The target was a DsrE family protein from Pseudonocardia.

Target sequence: MSSDRPVRVVVQHDTIDRDAVRAVTNLLRALPGARVRLVLHGPAVLTSRADLTELDDLPPEAEVVACRTALRDRGIDPADLRPDVGTVPSGVAEVVQLQHDGWSYLRV

Starting nanobody, numbered sequentially along the chain: QVQLQESGGGLVQAGGSLRLSCAASGSIPSENPGGWYRQAPGKLRELVAAILTDDKTVYADSVKGRFTISRDNAKNTVYLQMNSLKAEDTAVYYCNAVDIEGSLRLPYWGQGTQVTVSS

Predicted structure:
């Protein structure tokens, strides 16, 4: 009998690259049915812009949010984000809150 | 409760055209950012086209000049006009839209509509 509670993983990423997409893809391949939330911090929020392609290959079941503070610090208007990217007020608070709620943590 | 419903998919010959519709119910205004994504067999989902709050549009390079995203705010609907269709456009197409609540931005997704382009 399979577990009724899926693995839940918060993935923290703060660099401008495709490493988070690769890691989330490998994670979901290894743990089918896991719930994954990718939290973009610092410079990584640049990849959330609609005119960029670094997130194109993100698995559709992954949820992605950008830190609003990091967007503001970099002059990125949330209106210019990809429609598949959400935002939260504070990325660090999101990571802490999810761990408090029982999510596993992975830094990539 | 927000619901997005795609329609307009189907089977079409190469060189043909389709228009996809994404109708939103609930409280999400169509003026909020929305987009069309596609997932072909054996591939991951990619952004095809997005329409942003200020009506700026973004297109994947593979569809520029052939696809046009638009919206009709009176009908709370976003459209994707797909012309000059090619076999590589075969995919499930998903629409999304965002709900914006203060500092939170929450993406919502439709269930997908199949587009199949025959040669």
């Amino acid at each position: 009998m399979s577990s009724d509670r899926p693995v839940r993983v918060v993935v923290q990423h703060d660099t401008i690259d495709r490493d988070a997409v690769r890691a989330v893809t490998n994670l979901l391949r290894a743990l089918p049915g896991a719930r994954v939330r990718l939290v973009l911090h610092g410079p990584a929020v640049l990849t959330s812009r609609a005119d960029l392609t670094e997130l194109d290959d993100l698995p559709p079941e992954a949820e992605v949010v950008a830190c609003r503070t990091a967007l503001r610090d970099r002059g990125i208007d949330p209106a210019d984000l990809r429609p598949d990217v959400g935002t939260v007020p504070s990325g660090v608070a999101e990571v802490v809150q999810l761990q408090h709620d029982g999510w596993s943590y992975l830094r990539v | 409760q927000v619901q997005l419903q795609e329609s307009g998919g189907g089977l079409v010959q190469a060189g043909g055209s389709l228009r996809l519709s994404c109708a939103a119910s609930g409280s999400i205004p169509s003026e909020n950012p929305g987009g069309w994504y596609r997932q072909a067999p054996g591939k991951l989902r990619e952004l095809v086209a997005a329409i942003l709050t200020d009506d700026k549009t973004v297109y994947a390079d593979s569809v520029k000049g052939r696809f046009t995203i638009s919206r009709d705010n009176a009908k709370n609907t976003v459209y994707l006009q797909m012309n000059s269709l090619k076999a590589e456009d075969t995919a499930v197409y998903y629409c999304n839209a965002v709900d914006i609540e203060g500092s939170l931005r929450l993406p919502y997704w439709g269930q997908g509509t199949q587009v199949t382009v025959s040669s």

All structures and binding outcomes here were computed, with judgments of binding resting on modelled interfaces rather than measurements.

## Round 1

We began with G35E and R105L. The binder's Gly35 grazed target Pro83, while its Arg105 hydrogen-bonded to the target backbone at Pro78, Leu81, Arg82, Val85 and Thr87. Incorporating the pair was predicted to reduce affinity sharply, and no reliable pose emerged. Leucine cannot supply arginine's side-chain hydrogen bonds, though either substitution could have been responsible.

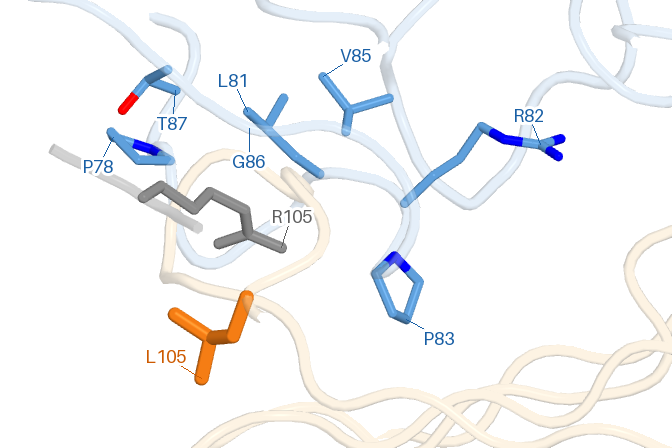
R105L laid onto the earlier pose near target Pro78, Leu81, Arg82 and Val85, with the old side chain gray, the new one orange and target residues blue. Each close-up shows one of several predicted models, with close polar atoms joined by dashes; the discussion ignores those that don't recur across predictions.

## Round 2

Next came G34D, T53I, G102L and L104V. Binder Gly34, Thr53 and Gly102 brushed target Pro83, Ala79 and Arg68, respectively, and Leu104 rested on Val88. For this variant, the modelled interface bound far worse. Without a dependable pose, the cause remained unclear.

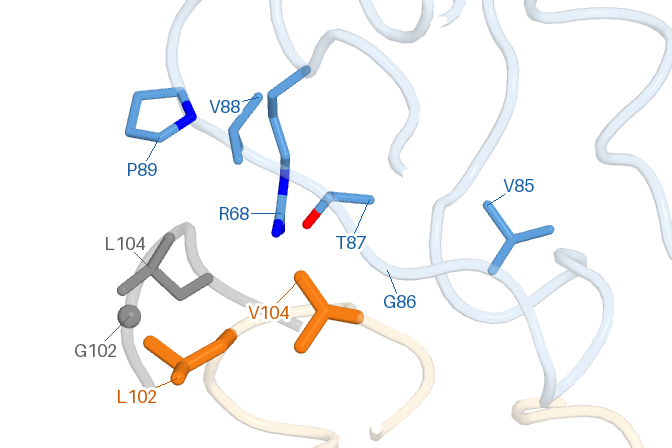
L104V and G102L laid onto the earlier pose near target Arg68, Val88 and Pro89.

## Round 3

This round combined G35D, G102S, S103T and R105H. Besides the two glycines and Arg105, it altered binder Ser103, which lay against target Pro89 and made backbone hydrogen bonds to Arg68 and Thr87. Probably, the prediction said, these left the binder holding far less tightly. No convincing pose formed. Histidine lacks arginine's reach, but position 35 had again changed too.

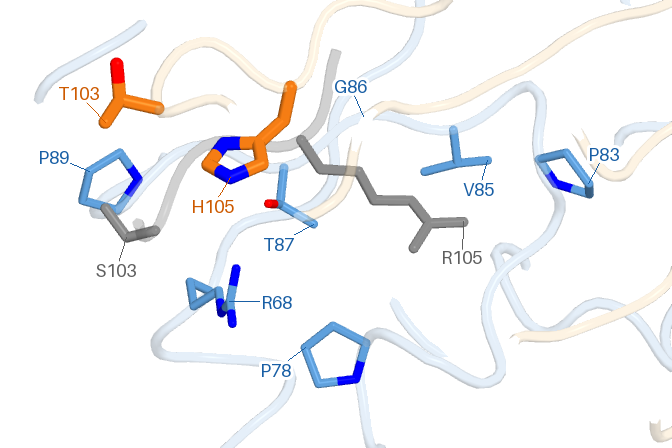
R105H and S103T laid onto the earlier pose near target Arg68, Pro78, Val85 and Thr87.

## Round 4

Here we had G34R, A50S, V58I and N96F. Binder Gly34, Ala50 and Asn96 all met target Pro83, with Asn96 hydrogen-bonding to its backbone, and Val58 touched the target's own Ala50. Applied to the running best, still the starting design, the set strongly disfavored predicted binding. The pose was uncertain, and crowding around Pro83 was one possible reason.

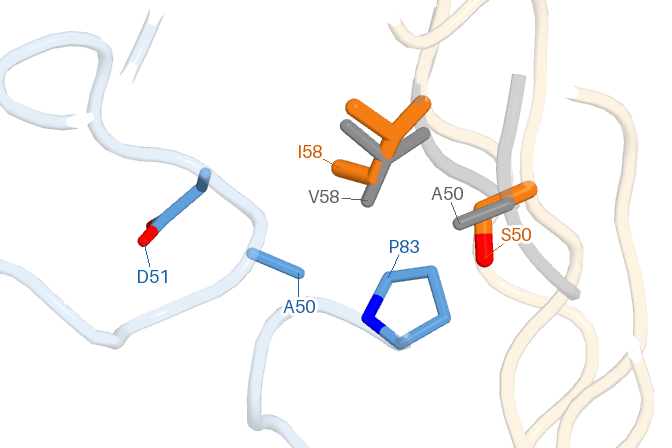
V58I and A50S near target Ala50, Asp51 and Pro83.

## Round 5

T53W alone replaced a CDR2 threonine that skimmed target Ala79. The computed verdict was strongly affinity-reducing, with no trustworthy pose. Tryptophan's broad, rigid rings may not have fitted there.

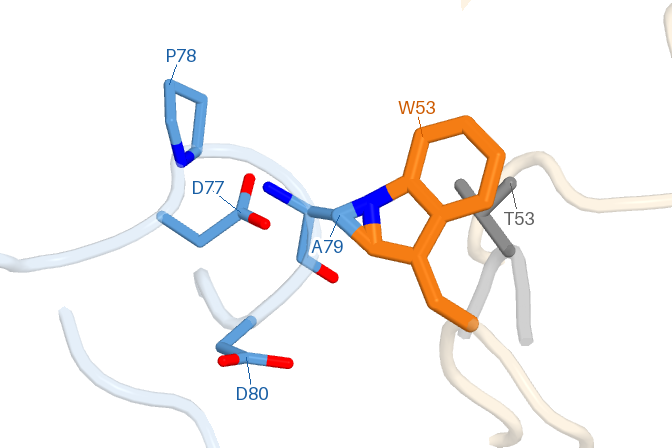
T53W beside target Asp77, Pro78, Ala79 and Asp80.

## Round 6

Then came P29S, G34A, T53S and L104I. Binder Pro29 had no lasting contact, Gly34 and Thr53 had faint ones, and Leu104 leaned on target Val88. With these, the modelled complex seemed about as tightly bound, and the starting design stayed.

Binder Ile104 now met target Pro89, which Ser103 released, and Asn96 gained a backbone hydrogen bond from target Asp84. These modest changes appeared tolerable.

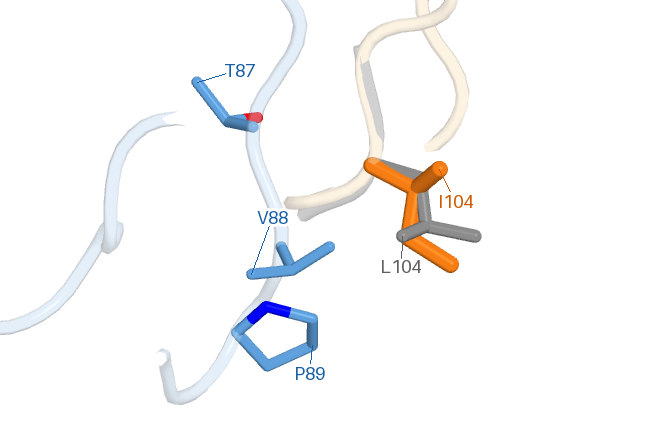
L104I beside target Thr87, Val88 and Pro89.

## Round 7

T53P and S103E replaced the binder threonine near target Ala79 and the serine beside Arg68, Thr87 and Pro89. Incorporating them was predicted to boost affinity, and both were carried forward.

Binder Pro53 settled against target Ala79. Glu103 lay along Arg68 and Pro89 and formed a salt bridge with Arg72. An acid plausibly suited those two helical arginines, although proline's closer packing could have shared the credit.

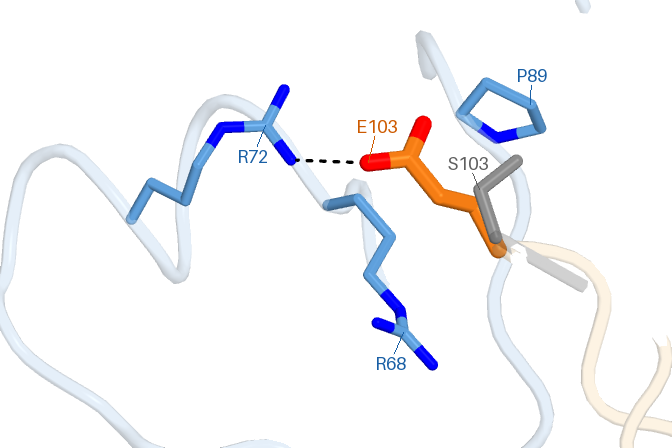
S103E with target Arg68, Arg72 and Pro89.

## Round 8

N96L replaced the binder asparagine that touched target Pro83 and hydrogen-bonded to its backbone. For this variant, the modelled interface bound worse. Leucine contacted Pro83 and Asp84 but lost the hydrogen bond. Since the two side chains are similar in size, the polar amide probably mattered.

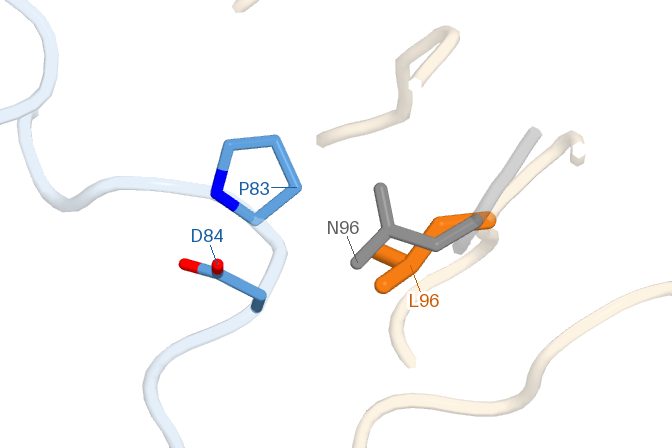
N96L against target Pro83 and Asp84.

## Round 9

Next were P33N, G34I, P53R and E103A. Binder Pro33 and Gly34 grazed target Pro83, Pro53 sat on Ala79, and Glu103 paired with Arg72. By prediction, the four probably left the binder holding less tightly.

Binder Asn33 hydrogen-bonded to the target backbone at Pro78, Ala79 and Leu81, and Arg53 paired with Asp77. But Ala103 lost the salt bridge, and Arg105 lost its bonds to Pro78, Leu81 and Arg82. Asn33 may have competed with Arg105 for the same backbone.

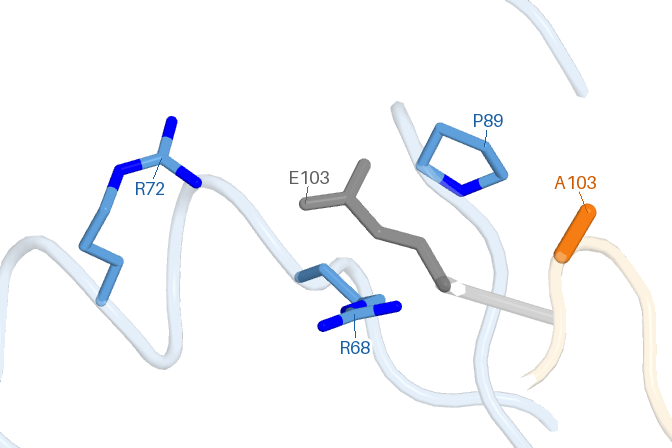
E103A near target Arg68, Arg72 and Pro89.

## Round 10

G35A added just a methyl group to the binder glycine bordering target Pro83. Applied to the running best, it heavily disfavored predicted binding and left no reliable pose. Glycine's tiny size or backbone freedom seemed necessary, so position 35 alone might have explained rounds 1 and 3.

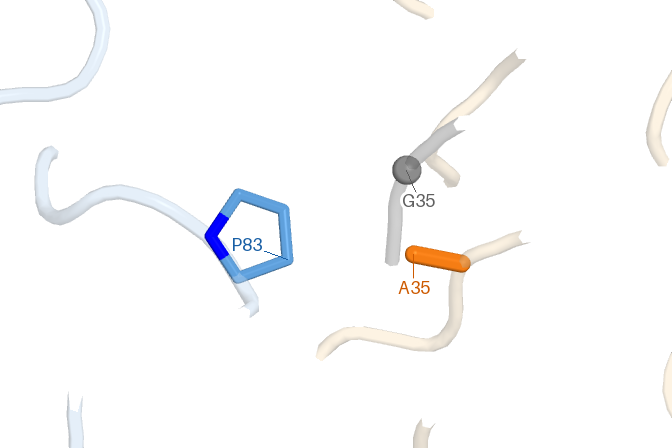
G35A next to target Pro83.

## Round 11

This round brought A50S, P53R, K56A and L104F. Binder Ala50 and Pro53 rested on target Pro83 and Ala79, Lys56 formed a salt bridge with Asp80, and Leu104 now only brushed Thr87 and Val88. The computed assessment was strongly affinity-reducing, without a credible pose. Losing lysine's charge or adding phenylalanine's bulk could have hurt, but neither was isolated.

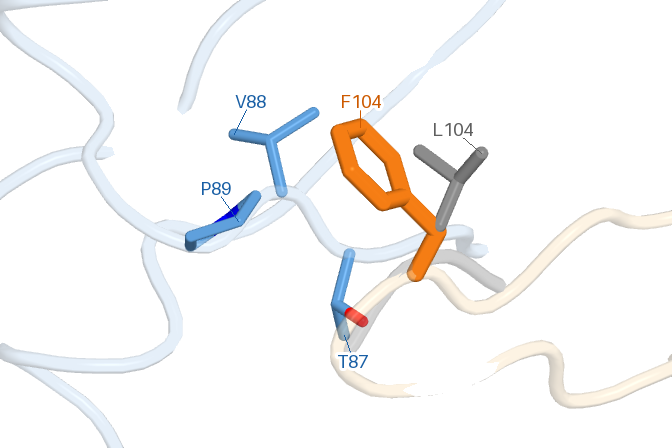
L104F near target Thr87, Val88 and Pro89.

## Round 12

V98I and P107I altered CDR3, where Val98 touched target Pro83 and Pro107 covered Asp84, Val85 and Gly86. With both, the modelled complex seemed far more loosely bound, and its pose was unresolved. The larger side chains may have overfilled a snug surface.

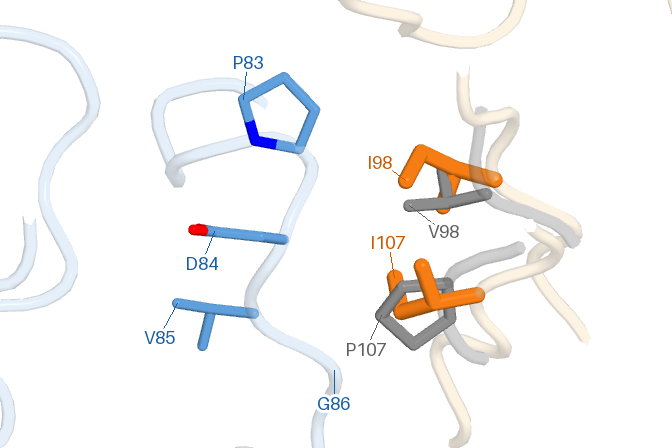
P107I and V98I along target Pro83, Asp84, Val85 and Gly86.

## Round 13

V58R joined N96L, replacing the binder's valine on target Ala50 and its asparagine bonded to Pro83. Incorporating both was predicted to reduce affinity greatly.

Binder Leu96 behaved as before, Arg58 merely skimmed target Ala50 through Thr53, and binder Leu52 left target Asp80. Because N96L alone had cost less, V58R likely added harm by trading compact nonpolar packing for a long, charged side chain.

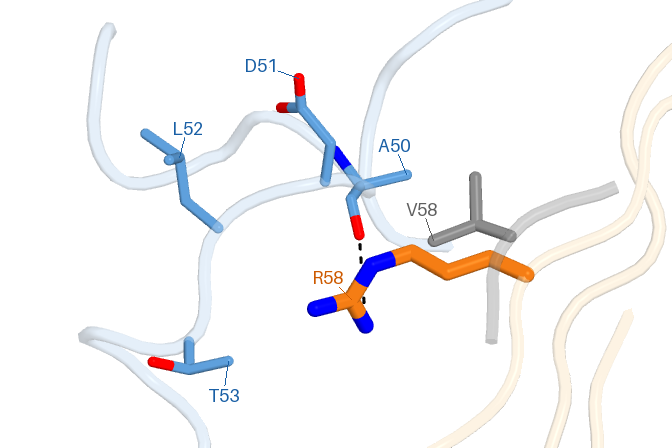
V58R near target Ala50, Asp51, Leu52 and Thr53.

## Round 14

Then came P33A, G34A, L104I and P107T. Binder Pro33 and Gly34 lightly touched target Pro83, Leu104 brushed Thr87 and Val88, and Pro107 spanned Asp84 to Gly86. For this variant, the modelled interface bound better, and it became the running best.

Binder Ala33 nestled against target Pro83, Ile104 met Pro89, and Thr107 kept Asp84 and Val85. Asn96 and Glu103 gained hydrogen bonds involving backbone, with target Asp84 and Arg68 respectively. Replacing two prolines may have let the loops settle, though no substitution was tested alone.

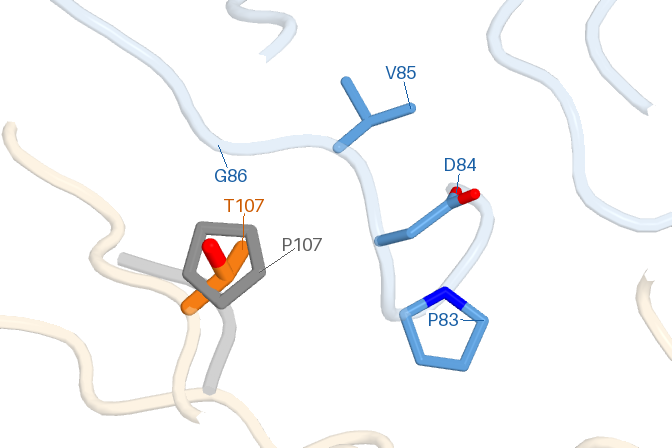
P107T along target Pro83, Asp84, Val85 and Gly86.

## Round 15

K56R and I104S changed the binder lysine paired with target Asp80 and the isoleucine on Pro89. The pair probably left the binder less tightly attached, according to the prediction.

Binder Arg56 kept its salt bridge, but Ser104 made only glancing contact. Glu103 lost its bonds to target Arg68 and Arg72, and Ala33 slipped off Pro83. A hydrophobic residue at 104 may have been bracing CDR3.

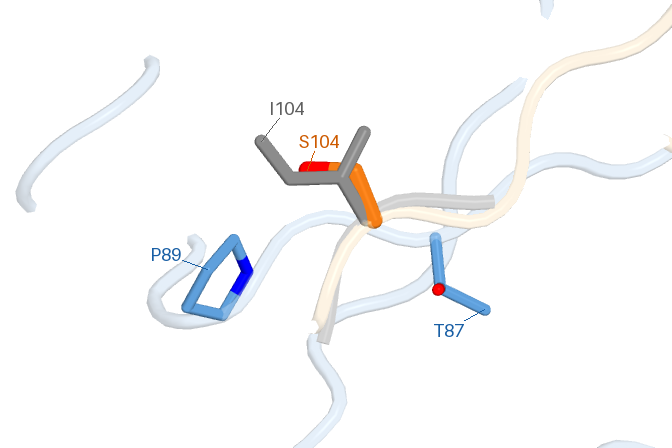
I104S near target Thr87 and Pro89.

## Round 16

I100T replaced a CDR3 isoleucine that had no persistent target contact. Applied to the running best, it favored predicted binding and was kept. Threonine only grazed target Arg68, so the contacts did not explain the gain.

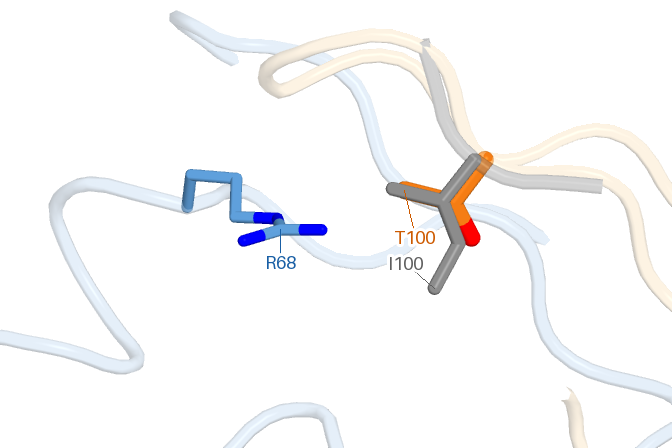
I100T near target Arg68.

## What the target wanted

The best design carried P33A, G34A, T53P, I100T, S103E, L104I and P107T. It had a confidently modelled interface and was predicted to bind far better than the start.

Final sequence: QVQLQESGGGLVQAGGSLRLSCAASGSIPSENAAGWYRQAPGKLRELVAAILPDDKTVYADSVKGRFTISRDNAKNTVYLQMNSLKAEDTAVYYCNAVDTEGEIRLTYWGQGTQVTVSS

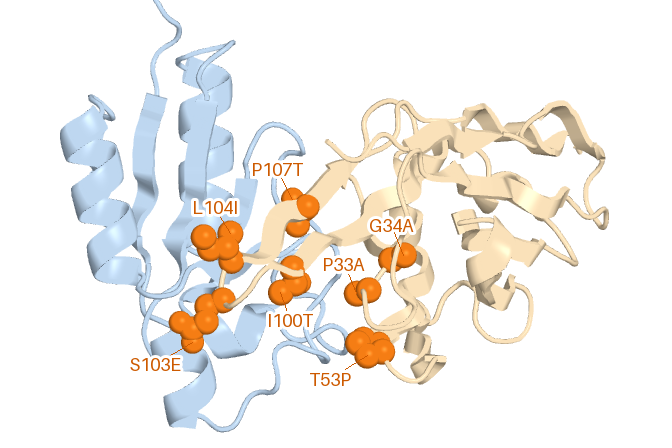
The whole final complex, with the target pale blue, the binder pale orange and side chains that differ from the start as orange spheres.

The predictions favored a close fit around target Pro83 and Asp84. On the binder, that meant glycine at 35, alanine at 33, 34 and 50, valine at 98, and an asparagine at 96 to bond with the backbone. Framework Tyr37 and Trp109 held target Asp84, while Arg105 bonded along the backbone from Pro78 to Thr87, though none was varied alone.

Around that core, the favored designs matched charges, with binder Glu103 facing target Arg72 and Lys56 facing Asp80. They also placed nonpolar side chains on nonpolar ones: binder Pro53 on target Ala79, Val58 on Ala50, and Ile104 on Pro89. Threonine suited binder positions 100 and 107.

The predictions argued most clearly against replacing binder Gly35, putting tryptophan at 53, or giving up the amide at 96. Less directly, they discouraged arginine at 58, serine at 104, and new contacts that came at the expense of Arg105's hydrogen bonds.